The binder, a designed 76-residue minibinder, covers a patch of mannose-6-phosphate isomerase made mostly of loops, where exposed aromatic side chains sit among acidic and basic ones. The structures and the outcomes alike are computed: each verdict rests on how a structure prediction model rates the interface, not on a laboratory assay.

Target, mannose-6-phosphate isomerase: MFDKVNLAQAFASFDDPWNPRIAGDINDFQVKLVKLAGKFDWHHHMQEDELFLVIAGRMKMAFRDRDVIVEPGEFIIVPHGTEHCPEALDGECQVLLLEPNSTRNTGNIETEKTRKTLERLD
Binder, starting sequence: GAAAAASGPDAAENLRNSRAIAEQYREMLDRMGNPSLEQIESKMELVRNNDMFSEQLRADVMEVLEERYELVKRQQ

On the target, W18, F40 and W42 provide the aromatic surface, D15, D16, D41 and E119 the acidic groups, and R21, K39, R64 and K116 the basic ones. The binder met them with an N-terminal loop and three helices. Its loop lay along W42, H43 and H44. In helix 1, D10 and E13 formed salt bridges with R64 and K39, the side chains of N14, N17, Q24 and Y25 hydrogen-bonded to target backbone, and I21 packed against W18 and F40. In helix 2, K43 paired with D15 and D16. M52 and F53, in the following loop, covered W18, and L57 in helix 3 reached F40.

Each variant below is compared with the parent sequence, meaning the best design up to that point.

### Variant 1: A6N/N17D

This variant joined a loop substitution, A6N, to a helix 1 substitution, N17D. Predicted binding was far weaker, and the parent sequence stayed in place. In the parent, A6 packed against the target's W42, while N17 packed on K39 and F40 and its side chain hydrogen-bonded to the backbone of F40. The model placed neither new residue reliably, so no replacement contacts could be read. The negative charge of D17 may have suited this site less well than a neutral amide, though A6N may also have contributed.

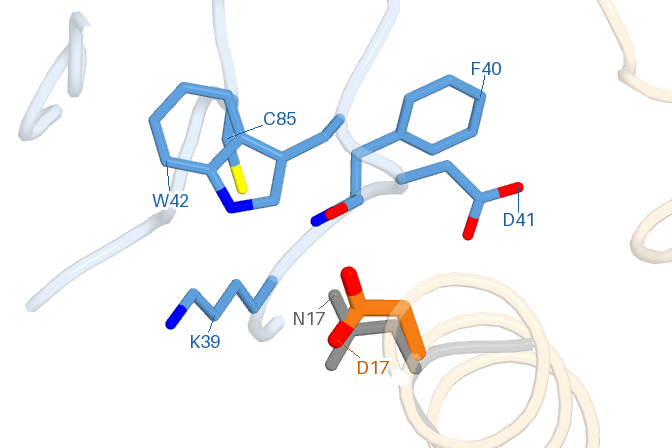
N17D near target residues K39, F40, D41 and W42, with the old side chain gray, the new one orange and the target blue, the variant laid onto the earlier design's pose. These views use one predicted model apiece and draw its polar contacts as dashes; only those that persist from model to model count as bonds in the text.

### Variant 2: N17Q/D51V

N17Q kept the amide at position 17 but lengthened the side chain; D51V replaced an acid in the loop after helix 2 with a hydrophobic residue. The variant was much less likely to bind, by the model, and was not carried forward. N17 had held the backbone of F40, whereas D51 had only come near the target's K32. Neither new residue had a dependable placement. The extra length of glutamine may have been poorly accommodated, but the pair was not separated.

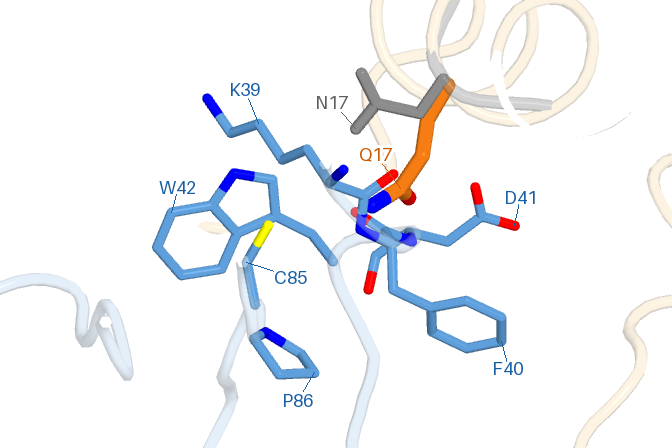
N17Q near target residues K39, F40, D41 and W42, the variant laid onto the earlier design's pose.

### Variant 3: Q24L/L46F

Q24L changed a polar residue of helix 1 to a hydrophobic one, and L46F enlarged a hydrophobic residue of helix 2. Together they were predicted to impair binding severely, so the parent sequence was retained. Q24 had packed on the target's A37 and hydrogen-bonded to its backbone through its side chain; L46 had packed on E119. Both contacts were lost from view, since the pose was unreliable. Leucine cannot form a side-chain hydrogen bond, which may have counted against it, but the share due to L46F is unknown.

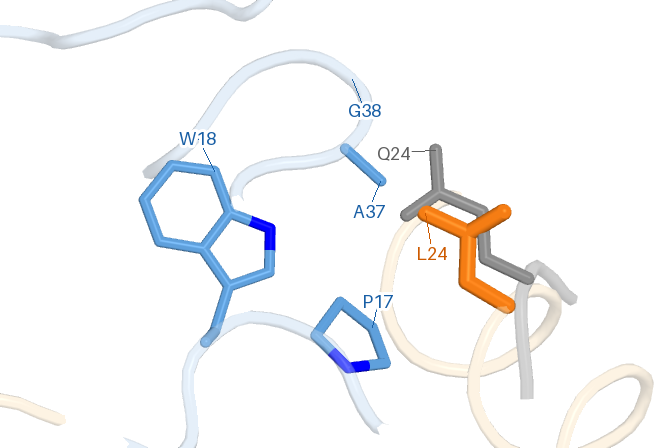
Q24L near target residues P17, W18, A37 and G38.

### Variant 4: G1Q/I21W

The substitutions were G1Q at the N-terminus and I21W in the middle of helix 1. Predicted binding fell sharply, and the parent sequence did not change. G1 had only skirted the target's H45 and N105. I21, by contrast, had packed against both W18 and F40. The model found no reliable position for W21. Tryptophan is hydrophobic too, so its much greater bulk is the likelier difficulty at this position.

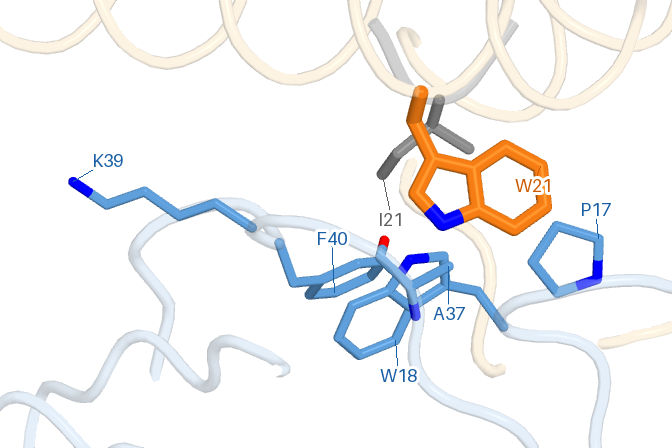
I21W near target residues P17, W18, K39 and F40, the variant laid onto the earlier design's pose.

### Variant 5: N17E/N49W

N17E placed a longer, acidic side chain at position 17, and N49W put a large aromatic one at the end of helix 2. The variant was far less likely to bind, by the model, and was set aside. E17 still packed on the target's K39 but lost F40, both the packing and the hydrogen bond to its backbone. W49 made only marginal contact with R115. Elsewhere, A3 lost H43, A6 lost W42, and E13 lost its hydrogen bond to W42. The added length and charge of glutamate may have cost the F40 contact, which its closeness to K39 did not make up for.

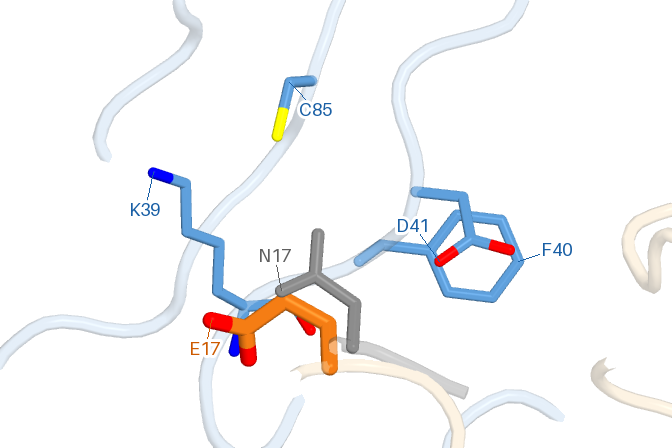
N17E near target residues K39, F40, D41 and C85.

### Variant 6: A5E/M52Q

A5E added a charge to the N-terminal loop, and M52Q made a hydrophobic loop residue polar. Predicted binding was plainly weaker, so the parent sequence remained. Position 5 stayed at the edge of the target's W42 before and after. M52 had packed on W18, P20 and F40; Q52 had only glancing contacts, with F40, H43, H45, E50 and E99. N17 also lost its packing on F40, and Q24 its hydrogen bond to the backbone of A37. A polar side chain probably suited this largely hydrophobic pocket less well.

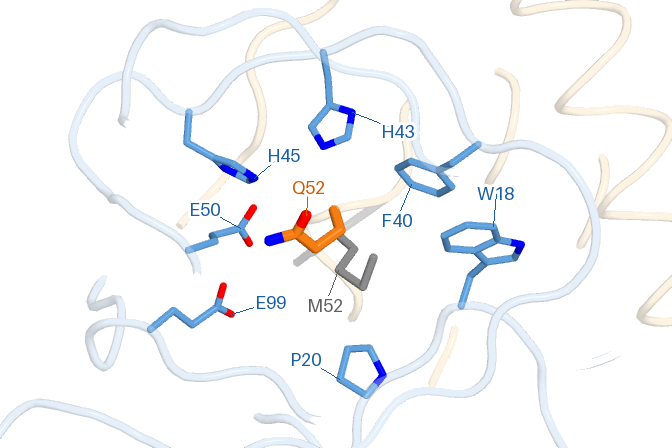
M52Q near target residues W18, P20, F40, H43 and H45.

### Variant 7: N14D/S54D

Both substitutions introduced aspartate, N14D in helix 1 and S54D at the start of helix 3's approach. The variant was predicted to bind far more weakly and was not adopted. N14 had packed on the target's D41 and W42, with its side chain hydrogen-bonded to the backbone of W42, and S54 had lain near D41. Neither aspartate was placed with confidence. Each put a negative charge close to the acidic D41, so repulsion is a plausible cause.

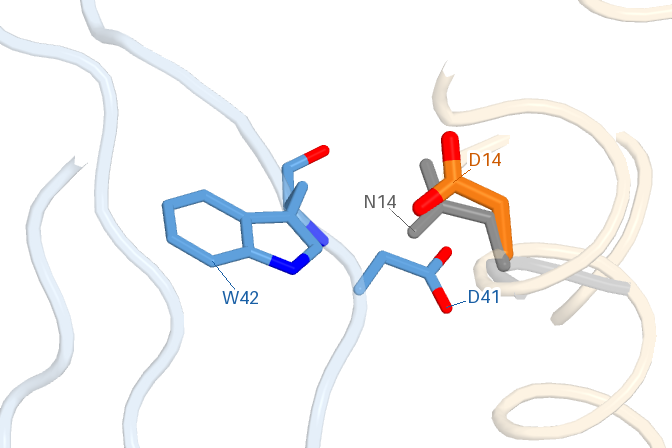
N14D near target residues D41 and W42, the variant laid onto the earlier design's pose.

### Variant 8: A4V/S42R

A4V enlarged a small loop residue, and S42R gave helix 2 a long, positively charged side chain. The variant was predicted to improve binding and became the parent sequence. V4 kept the backbone-to-backbone hydrogen bond with the target's H44 and the packing on it, and added contact with M46. S42 had touched nothing steadily, whereas R42 formed a salt bridge with E119. K43 lost its salt bridge with D16 but kept the one with D15. Extra hydrophobic surface and a new charge pair may both have helped; their shares cannot be divided.

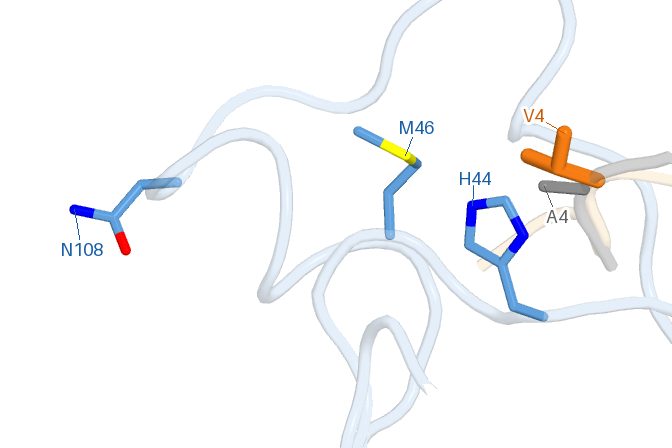
A4V near target residues H44, M46 and N108.

### Variant 9: V4G/Q24L

V4G stripped the side chain from position 4, and Q24L again placed leucine at position 24. Predicted binding was much weaker, leaving the parent sequence as it was. V4 had packed on the target's H44 and M46, and Q24 had hydrogen-bonded to the backbone of A37. No reliable pose showed what replaced them. Glycine offers no side chain for packing and leucine no polar group, so either change could have contributed.

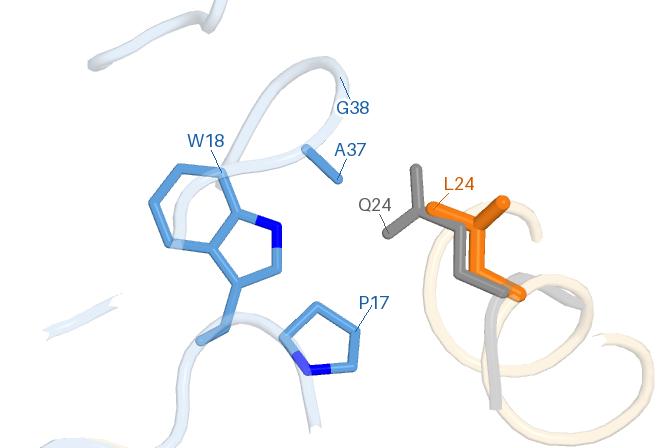
Q24L near target residues P17, W18, A37 and G38, the variant laid onto the earlier design's pose.

### Variant 10: D10A/K43S

Each substitution removed a charge, D10A from helix 1 and K43S from helix 2. By the model, the variant was far less likely to bind, and the parent sequence was kept. A10 still packed on the target's W42 but lost the salt bridge with R64. S43 had no steady contact, so the pairing of K43 with D15 disappeared too. A new hydrogen bond from the backbone of G1 to H45 did not compensate. The loss of two opposite-charge pairs is the likely reason, without showing which mattered more.

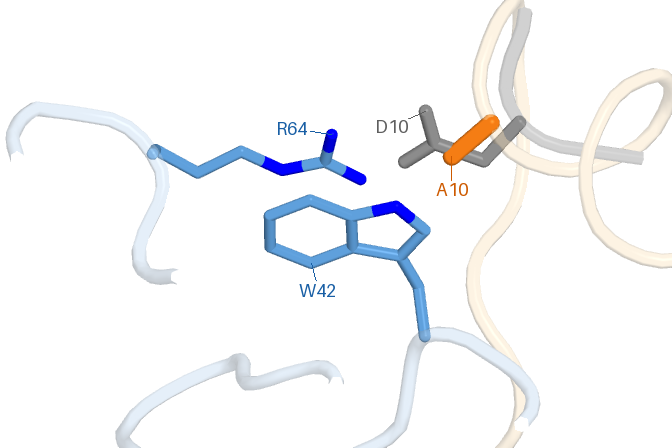
D10A near target residues W42 and R64.

### Variant 11: L46Y/R58V

L46Y introduced a larger aromatic residue with a hydroxyl group in helix 2, and R58V removed a positive charge from helix 3. The variant was predicted to impair binding and was not carried forward. Y46 packed on the target's R21 and E119, as L46 had, and added a hydrogen bond to E119 and one from its backbone to N19. V58 only grazed K116. N50 gained a backbone hydrogen bond to K116 and D51 a salt bridge with K32, but R42 lost its salt bridge with E119. That loss may have weighed against the gains, though the contacts do not settle the matter.

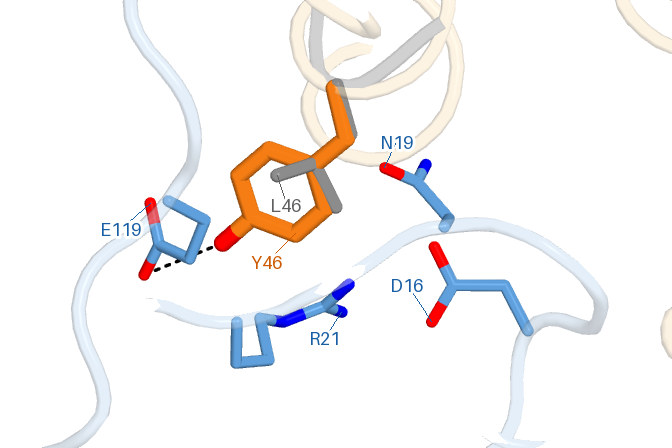
L46Y near target residues D16, N19, R21 and E119.

### Variant 12: A6G/D60L

A6G removed a methyl group from the N-terminal loop, and D60L exchanged an acid for a hydrophobic residue in helix 3. Predicted binding was stronger, and this variant became the parent sequence. The contacts do not explain why. A6 had packed on the target's W42 and shared a backbone-to-backbone hydrogen bond with it, while G6 had no steady contact. Position 60 touched nothing steadily before or after.

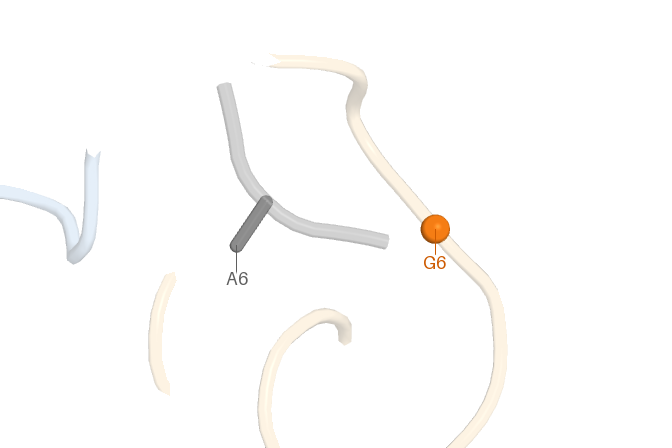
A6G, with the old binder laid onto the new pose and no target residue close enough to be drawn.

### Variant 13: Q24H/R58Q

Q24H exchanged one polar side chain for another in helix 1, and R58Q made a basic residue of helix 3 neutral. The variant was more likely to bind, by the model, and replaced the parent sequence. H24 still packed on the target's A37 but no longer hydrogen-bonded to its backbone. R58 had sat against K116, a like charge; Q58 hydrogen-bonded to it instead. The backbone of A2 also gained a hydrogen bond to H45. Relief of repulsion at K116 may have helped, but the effect of Q24H was not isolated.

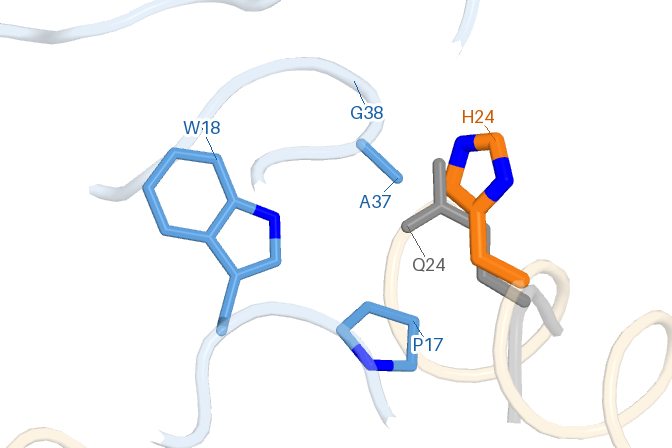
Q24H near target residues P17, W18, A37 and G38.

### Variant 14: I21M/D51E

I21M swapped one hydrophobic residue for a more flexible one, and D51E lengthened an acidic side chain. Predicted binding was plainly weaker, and the parent sequence held. M21 kept the target's W18 but lost F40. E51 gained a salt bridge with K32 and a hydrogen bond to S102, and stayed on L118 while losing its packing on K116. H24 also reached G38, and F53 reached F40. The weaker cover of F40 by position 21 may have outweighed these gains.

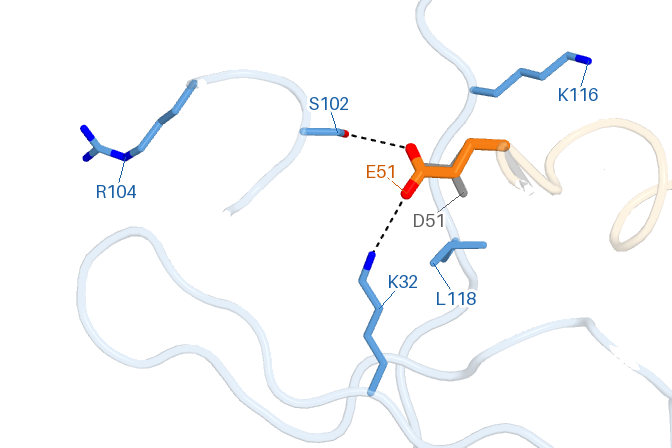
D51E near target residues K32, S102, R104, K116 and L118.

### Variant 15: I21K/D51Q

I21K put a positive charge at position 21, and D51Q neutralized the acid at position 51. The variant was predicted to bind far more weakly, so the parent sequence was unchanged. I21 had packed on the target's W18 and F40, and D51 on K116 and L118. Neither replacement had a trustworthy placement. A charged lysine probably suited the hydrophobic position 21 poorly, while the loss of a negative charge near K116 may have added to the effect.

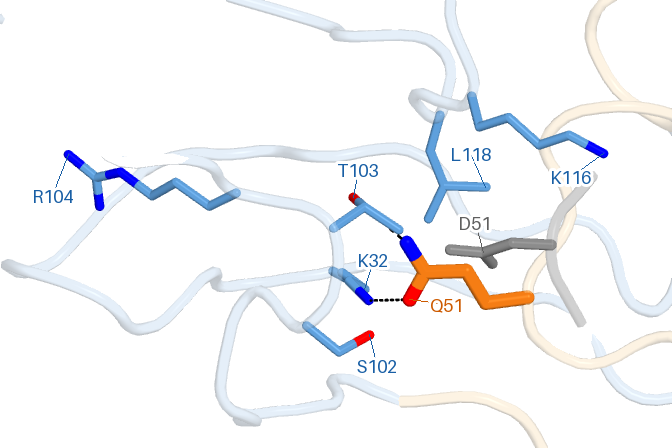
D51Q near target residues K32, S102, T103, K116 and L118.

### Variant 16: I21A/M32F

I21A shortened the side chain at position 21, and M32F introduced an aromatic ring further along helix 1. Predicted binding dropped steeply, and the variant was discarded. I21 had packed on the target's W18 and F40, while M32 had only come near D15. The model gave no reliable pose for either new residue. Alanine is probably too small to cover both aromatic residues, although M32F was not tested apart from it.

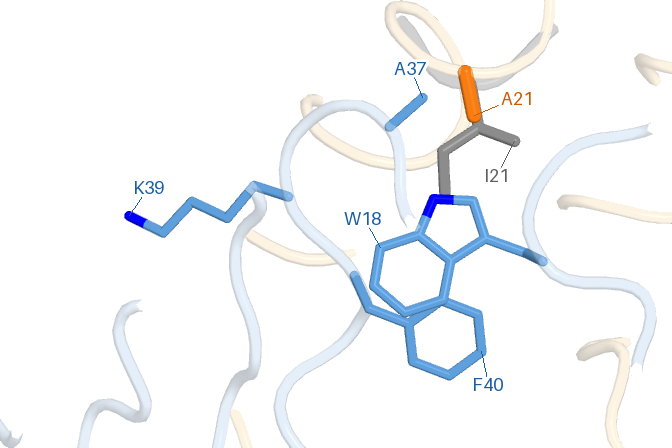
I21A near target residues W18, A37, K39 and F40, the variant laid onto the earlier design's pose.

### Variant 17: D10Y/K43I

D10Y replaced an acid with a large aromatic residue, and K43I replaced a base with a hydrophobic one. By the model, the variant was much less likely to bind, and the parent sequence stood. Y10 packed on the target's W42 and E83 and hydrogen-bonded to R64, but the salt bridge was gone. I43 merely brushed D16 and N19, losing the pairing with D15. N49 gained packing on T117; A2 lost its backbone hydrogen bond to H45, and L46 lost both its backbone hydrogen bond to N19 and its packing on R21. As neutral residues, neither replacement could restore the lost charge pairs.

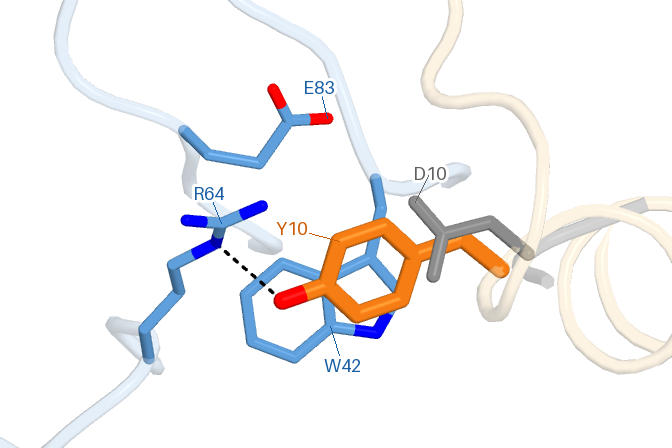
D10Y near target residues W42, R64 and E83.

### Final design

The best design was the variant carrying Q24H/R58Q on top of A4V/S42R and A6G/D60L. Its predicted binding was far stronger than that of the starting sequence.

Final binder sequence: GAAVAGSGPDAAENLRNSRAIAEHYREMLDRMGNPSLEQIERKMELVRNNDMFSEQLQALVMEVLEERYELVKRQQ

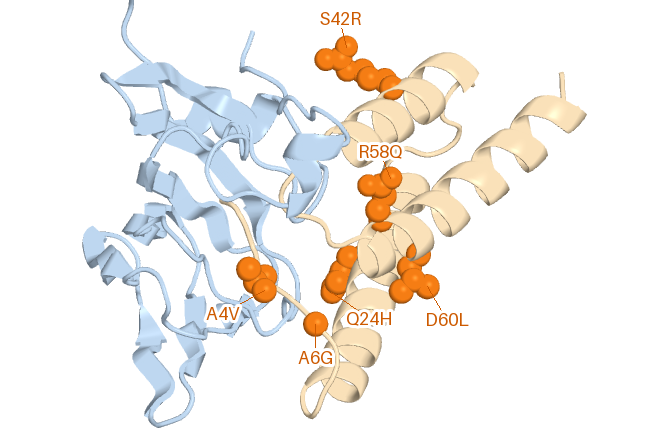
The whole final complex, with the target pale blue, the binder pale orange and the side chains that differ from the start shown as orange spheres.

### What this target wants from a binder

The predictions favored a hydrophobic side chain of intermediate size at position 21, facing the target's W18 and F40. Isoleucine was preferred in every comparison: tryptophan, lysine and alanine accompanied large losses and methionine a smaller one, though always with a second substitution. M52 serves the same aromatic surface, and polar glutamine appeared less suitable there.

Asparagine was favored at positions 14 and 17, where its side chain bonds to the backbone of W42 and F40. Aspartate, glutamine and glutamate all did badly at 17, which suggests that both length and charge matter. Near D41, added negative charge is best avoided.

Charges should oppose those of the target. The favored pattern has D10 facing R64, K43 facing D15, and R42 facing E119. Positions 10 and 43 were always changed together, so their separate worth is unknown. Beside K116, neutral glutamine at 58 appeared in a better design than arginine did, while valine there came with a loss.

In the N-terminal loop, valine at 4 looked useful against H44 and M46, and glycine at 6 was accepted for reasons the contacts leave open. At position 24, polar glutamine or histidine is the safer choice; leucine accompanied a large loss both times, each time with a partner that may share the blame.